The target is a DUF86 domain-containing protein from Hyphomicrobiaceae.

Target sequence: MKAMKDVLIPLHDILSEIEFLHSIRDRSTFEQFKASSSDLRAAAYSVMVISEAVRRIPEDWLAEYPATPWHAIRSIGNKLRHEYQRVSEAILWGIIADSAVELEVTLRDMLGKRART

Starting minibinder: MTIAEQVRAYAERHMERRGLTTPAVRREVEEIVARAVSRGARRERRGGPLSAEEIEQLLEVAFLEIDLLLDQAEAEARQ

Predicted starting complex, target first:
């Protein structure tokens, strides 16, 4: 019971960050996002947190969702930490507008399956 | 040029330049293309024809995904 709860923590962490990214998307146009250094930094931080948390999900769970680009998700955090200049505002917005929505669907399905076992 | 054509053209140039043209890499590139197209279609359902800015956003994410794919493939080849 406790071991299963601990292994679900990364899923909850990722979903919490995705909800934060949704709040940015819902209150901003892309132009407003680009003009807000605080939102840019907050979005970059949330993406780094998501990227790191995915590393803590069991590989056999990830394998059930082959359409999700797990390698890219794990790698983007490293780009943000070491090569931030290569991650444009357009990339961050695309993550907020498209990628985070897709990942939420995957993780809610994963969580539903694993919470029953 | 369509989003699919632009993403494929980017991938082909960079696979050739880096010497990473394999069936496995090509399969992954097609998955990236499919995601970019699907994202564009979803945006169109919400807001009508894609603006130049929206196309840029879709392409930049796809190009980053290709760069990350090729970085991984190159690292594996060097092991």
């Amino acid at each position: 019971m406790k071991a299963m709860k601990d292994v679900l923590i990364p899923l909850h962490d990722i979903l919490s960050e995705i909800e934060f990214l949704h709040s940015i998307r819902d209150r901003s146009t892309f132009e407003q996002f680009k003009a807000s250094s605080s939102d840019l930094r907050a979005a970059a931080y949330s993406v780094m947190v998501i990227s790191e948390a995915v590393r803590r999900i069991p590989e056999d769970w990830l394998a059930e969702y082959p359409a999700t680009p797990w390698h890219a998700i794990r790698s983007i955090g490293n780009k943000l930490r070491h090569e931030y200049q290569r991650v444009s505002e357009a990339i961050l917005w695309g993550i907020i507008a498209d990628s985070a929505v897709e990942l939420e669907v995957t993780l809610r399905d994963m969580l539903g399956k694993r919470a029953r076992t | 040029m369509t989003i699919a054509e632009q993403v494929r053209a980017y991938a082909e140039r960079h696979m050739e330049r880096r010497g990473l043209t394999t069936p496995a890499v090509r399969r992954e590139v097609e998955e990236i293309v499919a995601r970019a197209v699907s994202r564009g279609a979803r945006r169109e359902r919400r807001g009508g024809p894609l603006s130049a800015e929206e196309i840029e956003q879709l392409l930049e994410v796809a190009f980053l995904e290709i760069d990350l794919l090729l970085d991984q493939a190159e690292a594996e080849a060097r092991q």

Structures and outcomes alike are computed rather than measured, with each effect drawn from a comparison of predicted interfaces.

Variant 1 applies p.Glu53His to the starting design, the current lead. Binder Glu53, on helix 3, rests against target Phe30 and near the like-charged target Glu31. Computed binding goes down sharply. The binder can no longer be placed reliably, so there are no contacts to explain why removing an apparent repulsion hurts.

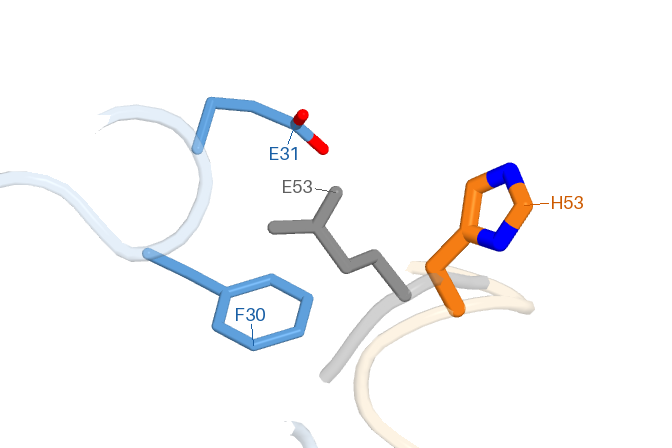
p.Glu53His beside target Phe30 and Glu31, with the old side chain in gray, the new one in orange and target residues in blue. Throughout, dashed lines are the polar contacts of just the one model drawn; the text follows the consensus of the predictions, so the two can differ.

Variant 2 is p.Leu68Phe, at a helix 3 leucine that touches target Ala72 and Ser75. Computed binding is essentially unchanged, and the substitution is not kept. The phenylalanine additionally reaches target Ile76 and Lys79 and makes a backbone hydrogen bond to target His71, but binder Asp71 loses its salt bridge with target Lys79. The gains and the loss may cancel.

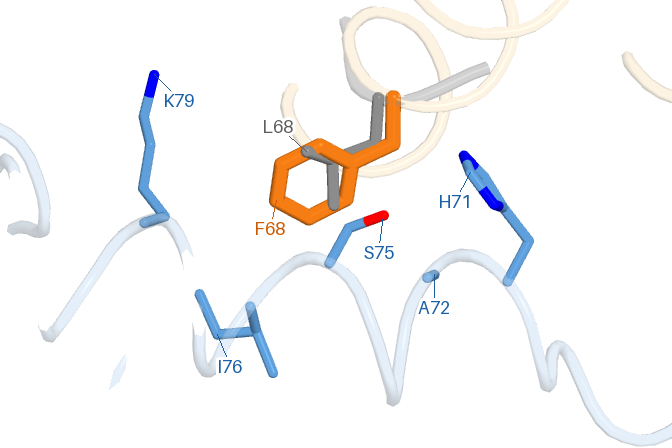
p.Leu68Phe among target His71, Ala72, Ser75, Ile76 and Lys79.

Variant 3 combines p.Arg35Met + p.Leu58Ile. Binder Arg35, on helix 2, hydrogen-bonds to the backbone of target Ala67 and lies against target Pro69, while binder Leu58, on helix 3, grazes target Asp98. The pair underperforms badly in silico. The methionine trades both contacts for one with target Glu102, and the isoleucine remains marginal. The lost hydrogen bond is a plausible cause, though this variant cannot separate the substitutions.

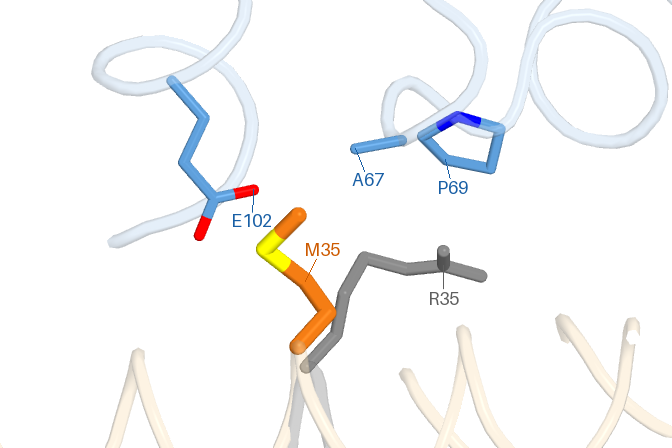
p.Arg35Met with target Ala67, Pro69 and Glu102.

Variant 4, p.Asp71Gly, removes the helix 3 carboxylate that pairs with target Lys79. It is predicted to destabilize the complex greatly, and no dependable binding mode emerges. Since p.Leu68Phe loses the same salt bridge at no net cost, glycine's tendency to loosen helices may contribute here.

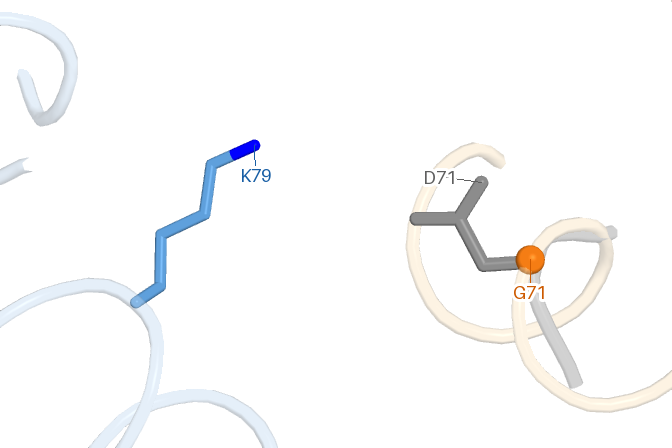
p.Asp71Gly next to target Lys79.

Variant 5 is p.Glu60Met + p.Gln72Leu, both on helix 3. Binder Glu60 hydrogen-bonds to target Ser88 and lies over target Ala90 and Ile91, and binder Gln72 touches target His71. Computed binding goes down steeply. Both new side chains keep the packing partners, but the bond to target Ser88 disappears. That loss may matter, although either substitution could be responsible.

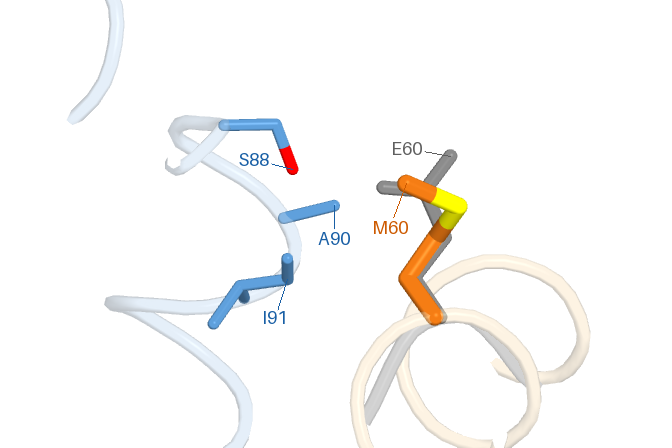
p.Glu60Met with target Ser88, Ala90 and Ile91.

In variant 6, p.Gln57Gly replaces a helix 3 glutamine that sits against target Ala90 and Trp93. The design underperforms in silico by a wide margin. Glycine only brushes target Ala90, binder Glu60 loses its packing there, and binder Val61 comes away from target Gly94. A new salt bridge from binder Glu53 to target Lys34 does not compensate. The glutamine probably helps seat this whole stretch of helix.

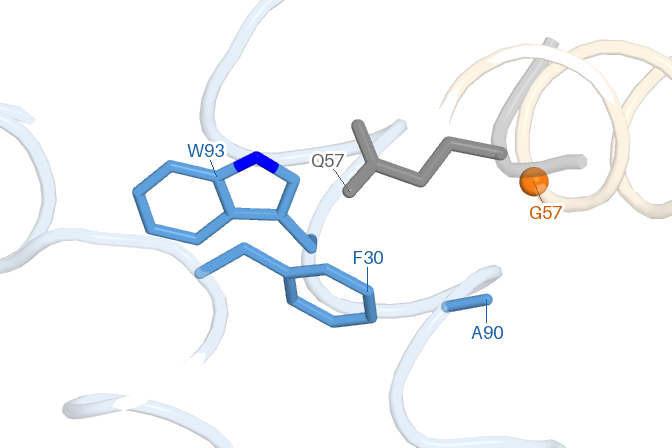
p.Gln57Gly near target Phe30, Ala90 and Trp93.

Variant 7, p.Arg35Leu, changes only the arginine that meets target Pro69 and the backbone of target Ala67. A large destabilization of the complex is predicted. Leucine still touches target Pro69, but the hydrogen bond is gone, as is the packing of binder Glu60 against target Ala90. Neither the leucine nor the methionine side chain can donate that bond, which suggests the position needs a long donor.

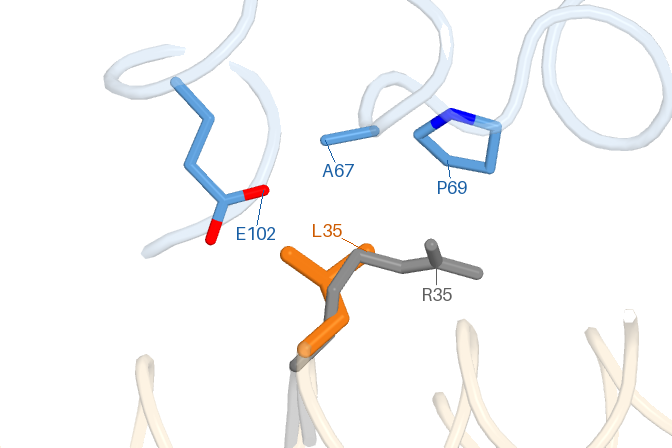
p.Arg35Leu with target Ala67, Pro69 and Glu102.

Variant 8, p.Glu60Asp, shortens the side chain that reaches target Ser88, Ala90 and Ile91 by one carbon. Computed binding falls a long way. Aspartate misses the serine and only skims the other two residues. With the charge preserved, reach seems to be what is lacking, while the methionine variant hints that length alone may not suffice.

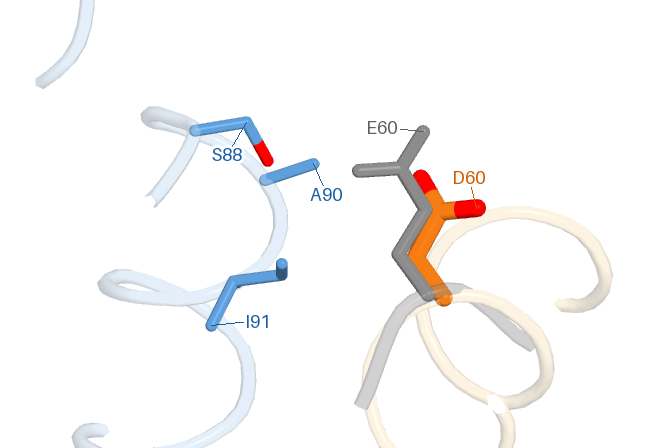
p.Glu60Asp with target Ser88, Ala90 and Ile91.

Variant 9 carries p.Gln57Arg + p.Gln72Asp, putting charges on the glutamine at target Ala90 and Trp93 and the one at target His71. It heavily underperforms the current lead in silico. The modelled arrangement is too uncertain to yield contacts, and neither substitution can be singled out.

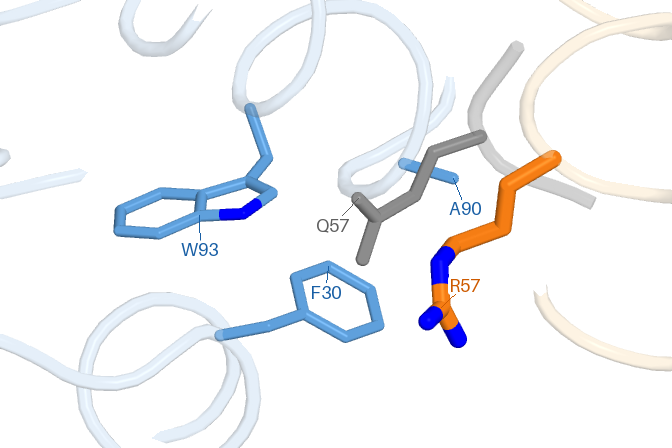
p.Gln57Arg near target Phe30, Ala90 and Trp93.

Variant 10, p.Arg42Glu, reverses the charge of a helix 2 residue that lies against target Glu102 and forms a salt bridge with it. Computed binding goes down, though less than in the earlier losses. The glutamate finds no lasting partner, probably because the acidic patch at target Asp98 and Glu102 repels it.

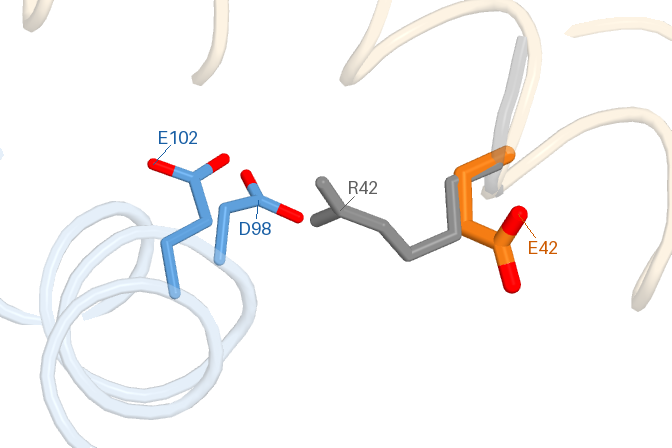
p.Arg42Glu with target Asp98 and Glu102.

Variant 11 is p.Leu58Tyr + p.Gln72Ser. The binder's leucine just reaches target Asp98, and its glutamine touches target His71. Together the substitutions are predicted to destabilize the complex severely, leaving the binder without a trustworthy placement. Crowding by tyrosine or the short reach of serine could be at fault, but no contacts show this.

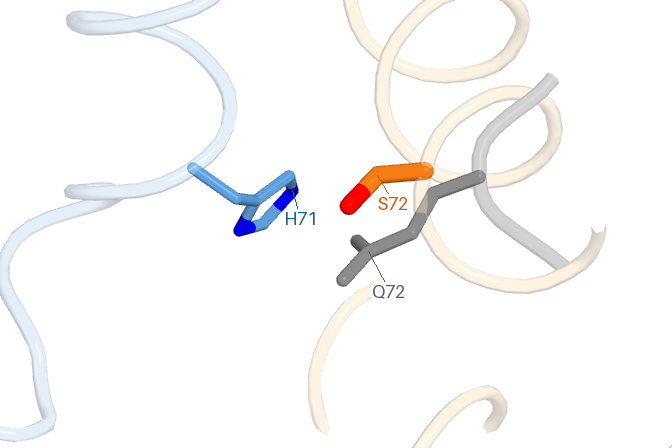
p.Gln72Ser beside target His71.

Variant 12, p.Arg43Ala, truncates the helix 2 arginine that forms a salt bridge with target Asp98. Computed binding drops sharply. No convincing docked structure results. Alanine cannot pair with an aspartate, so the bridge may be an important anchor.

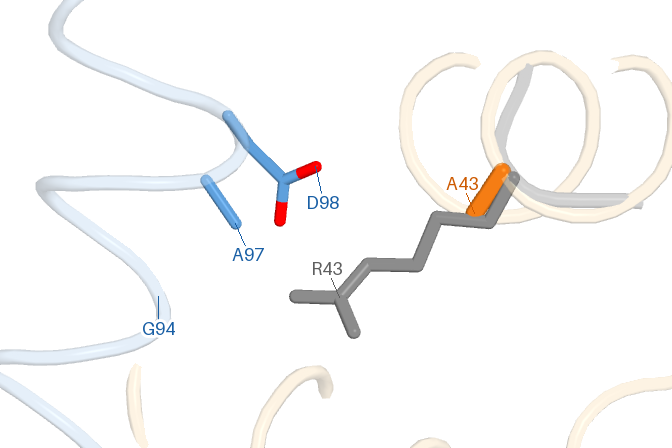
p.Arg43Ala overlaid on the current lead's pose, with target Gly94, Ala97 and Asp98.

Variant 13 joins p.Arg39Ile + p.Leu64Val. Binder Arg39, on helix 2, lies across target Asp98 and Glu102 and forms a salt bridge with the latter. Binder Leu64, on helix 3, nestles against target Ile76 and Ile91. In silico the pair underperforms greatly, and its position on the target is unresolved. Lost charge pairing, reduced hydrophobic packing or both could account for this.

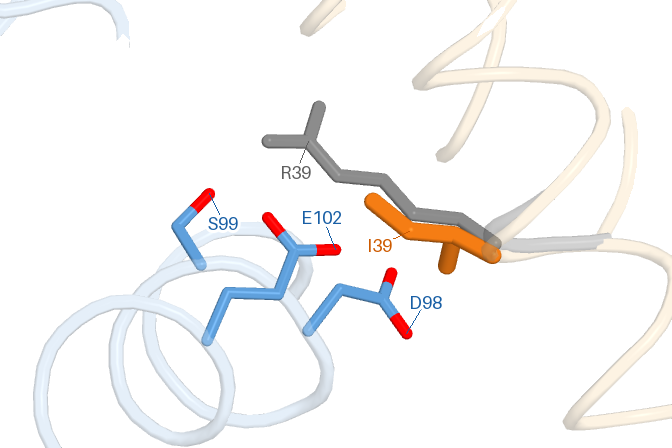
p.Arg39Ile overlaid on the current lead's pose, with target Asp98, Ser99 and Glu102.

Variant 14 takes p.Leu64Val alone, at the contact with target Ile76 and Ile91. This is enough for computed binding to go down steeply, again with no reliable complex. Valine is shorter than leucine and less suited to a helix, so it probably underfills this hydrophobic patch. The separate effect of p.Arg39Ile remains unknown.

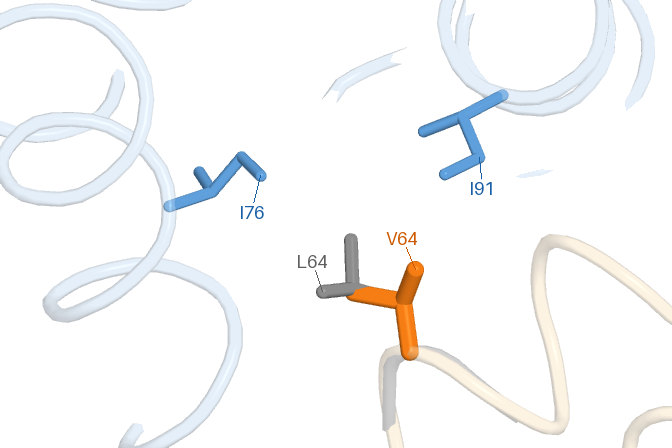
p.Leu64Val overlaid on the current lead's pose, with target Ile76 and Ile91.

Variant 15, p.Asp71Ser, puts a small neutral side chain in place of the salt-bridge partner of target Lys79. It is predicted to destabilize the complex strongly, and the binding mode becomes uncertain. Serine and glycine both lack the charge and both favor helices poorly, so either property could explain their shared result.

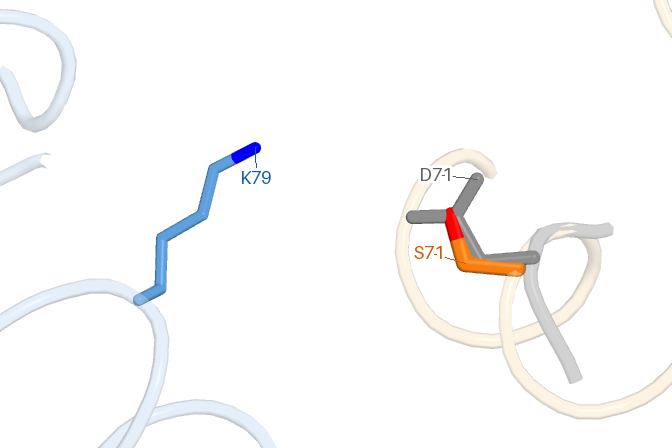
p.Asp71Ser next to target Lys79.

Variant 16 is p.Gln72Lys, at the helix 3 glutamine that leans on target His71. It far outperforms the starting design in silico and becomes the current lead. Lysine touches the same histidine and no new partner, so the contacts do not explain the gain. Its long chain or positive charge may help. The leucine, aspartate and serine tried here lack that charge, but each came with a second substitution.

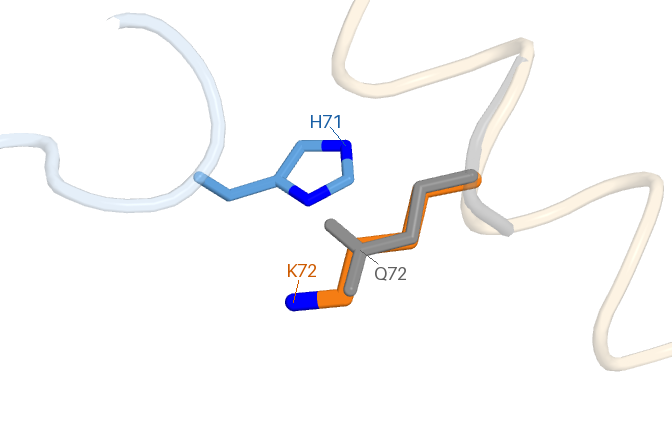
p.Gln72Lys beside target His71.

Variant 17 adds p.Glu31Met + p.Leu58Ile to the lysine-bearing lead. Binder Glu31, on helix 2, has no persistent contact with the target, and binder Leu58 grazes target Asp98. Computed binding goes up, and both substitutions are kept. The methionine now rests on target Ala67, while the isoleucine stays at the margin. The added nonpolar contact is a plausible reason, but neither substitution is tested alone.

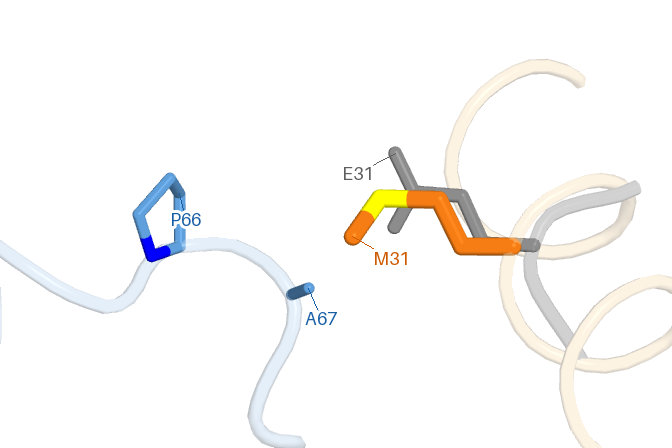
p.Glu31Met with target Pro66 and Ala67.

The best design overall is variant 17, carrying p.Glu31Met + p.Leu58Ile + p.Gln72Lys. It greatly outperforms the starting design in silico, and its interface is predicted with confidence.

Final sequence: MTIAEQVRAYAERHMERRGLTTPAVRREVEMIVARAVSRGARRERRGGPLSAEEIEQILEVAFLEIDLLLDKAEAEARQ

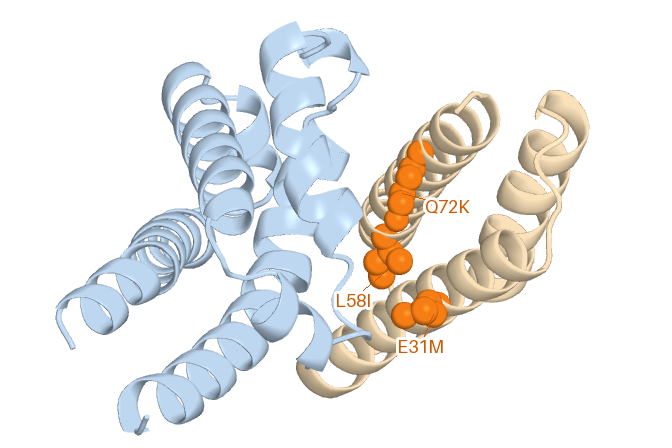
The final complex, with the target in pale blue, the binder in pale orange and the side chains from p.Glu31Met + p.Leu58Ile + p.Gln72Lys as orange spheres.

Against this target, the predictions favor a binder whose helix 2 supplies positive charge and hydrogen-bond donors. In the final model, binder Arg39 pairs with target Glu102, and binder Arg42 and Arg43 pair with target Asp98. Binder Arg35 bonds to the backbone of target Ala67, where a nonpolar neighbor such as binder Met31 may add to the fit.

On helix 3, they favor side chains long enough to cover a largely nonpolar surface: binder Gln57 at target Phe30, Ala90 and Trp93, binder Glu60 at target Ala90 and Ile91, and binder Leu64 at target Ile76 and Ile91. The hydrogen bond to target Ser88 is absent from the final model, so it appears dispensable. Binder Glu53 is preferred over histidine beside target Phe30, and binder position 68 accepts leucine or phenylalanine. Farther along, binder Asp67 and Asp71 meet target Arg86 and Lys79, respectively, and binder Lys72 against target His71 gives the one predicted gain traceable to a single substitution.

The predictions disfavor neutralizing or reversing the binder's interface arginines, shortening its side chains at positions 57, 60 and 64, and placing glycine or serine at its position 71. Even conservative exchanges, such as glutamate to aspartate or leucine to valine, carry a large predicted cost where the side chain has to reach the target.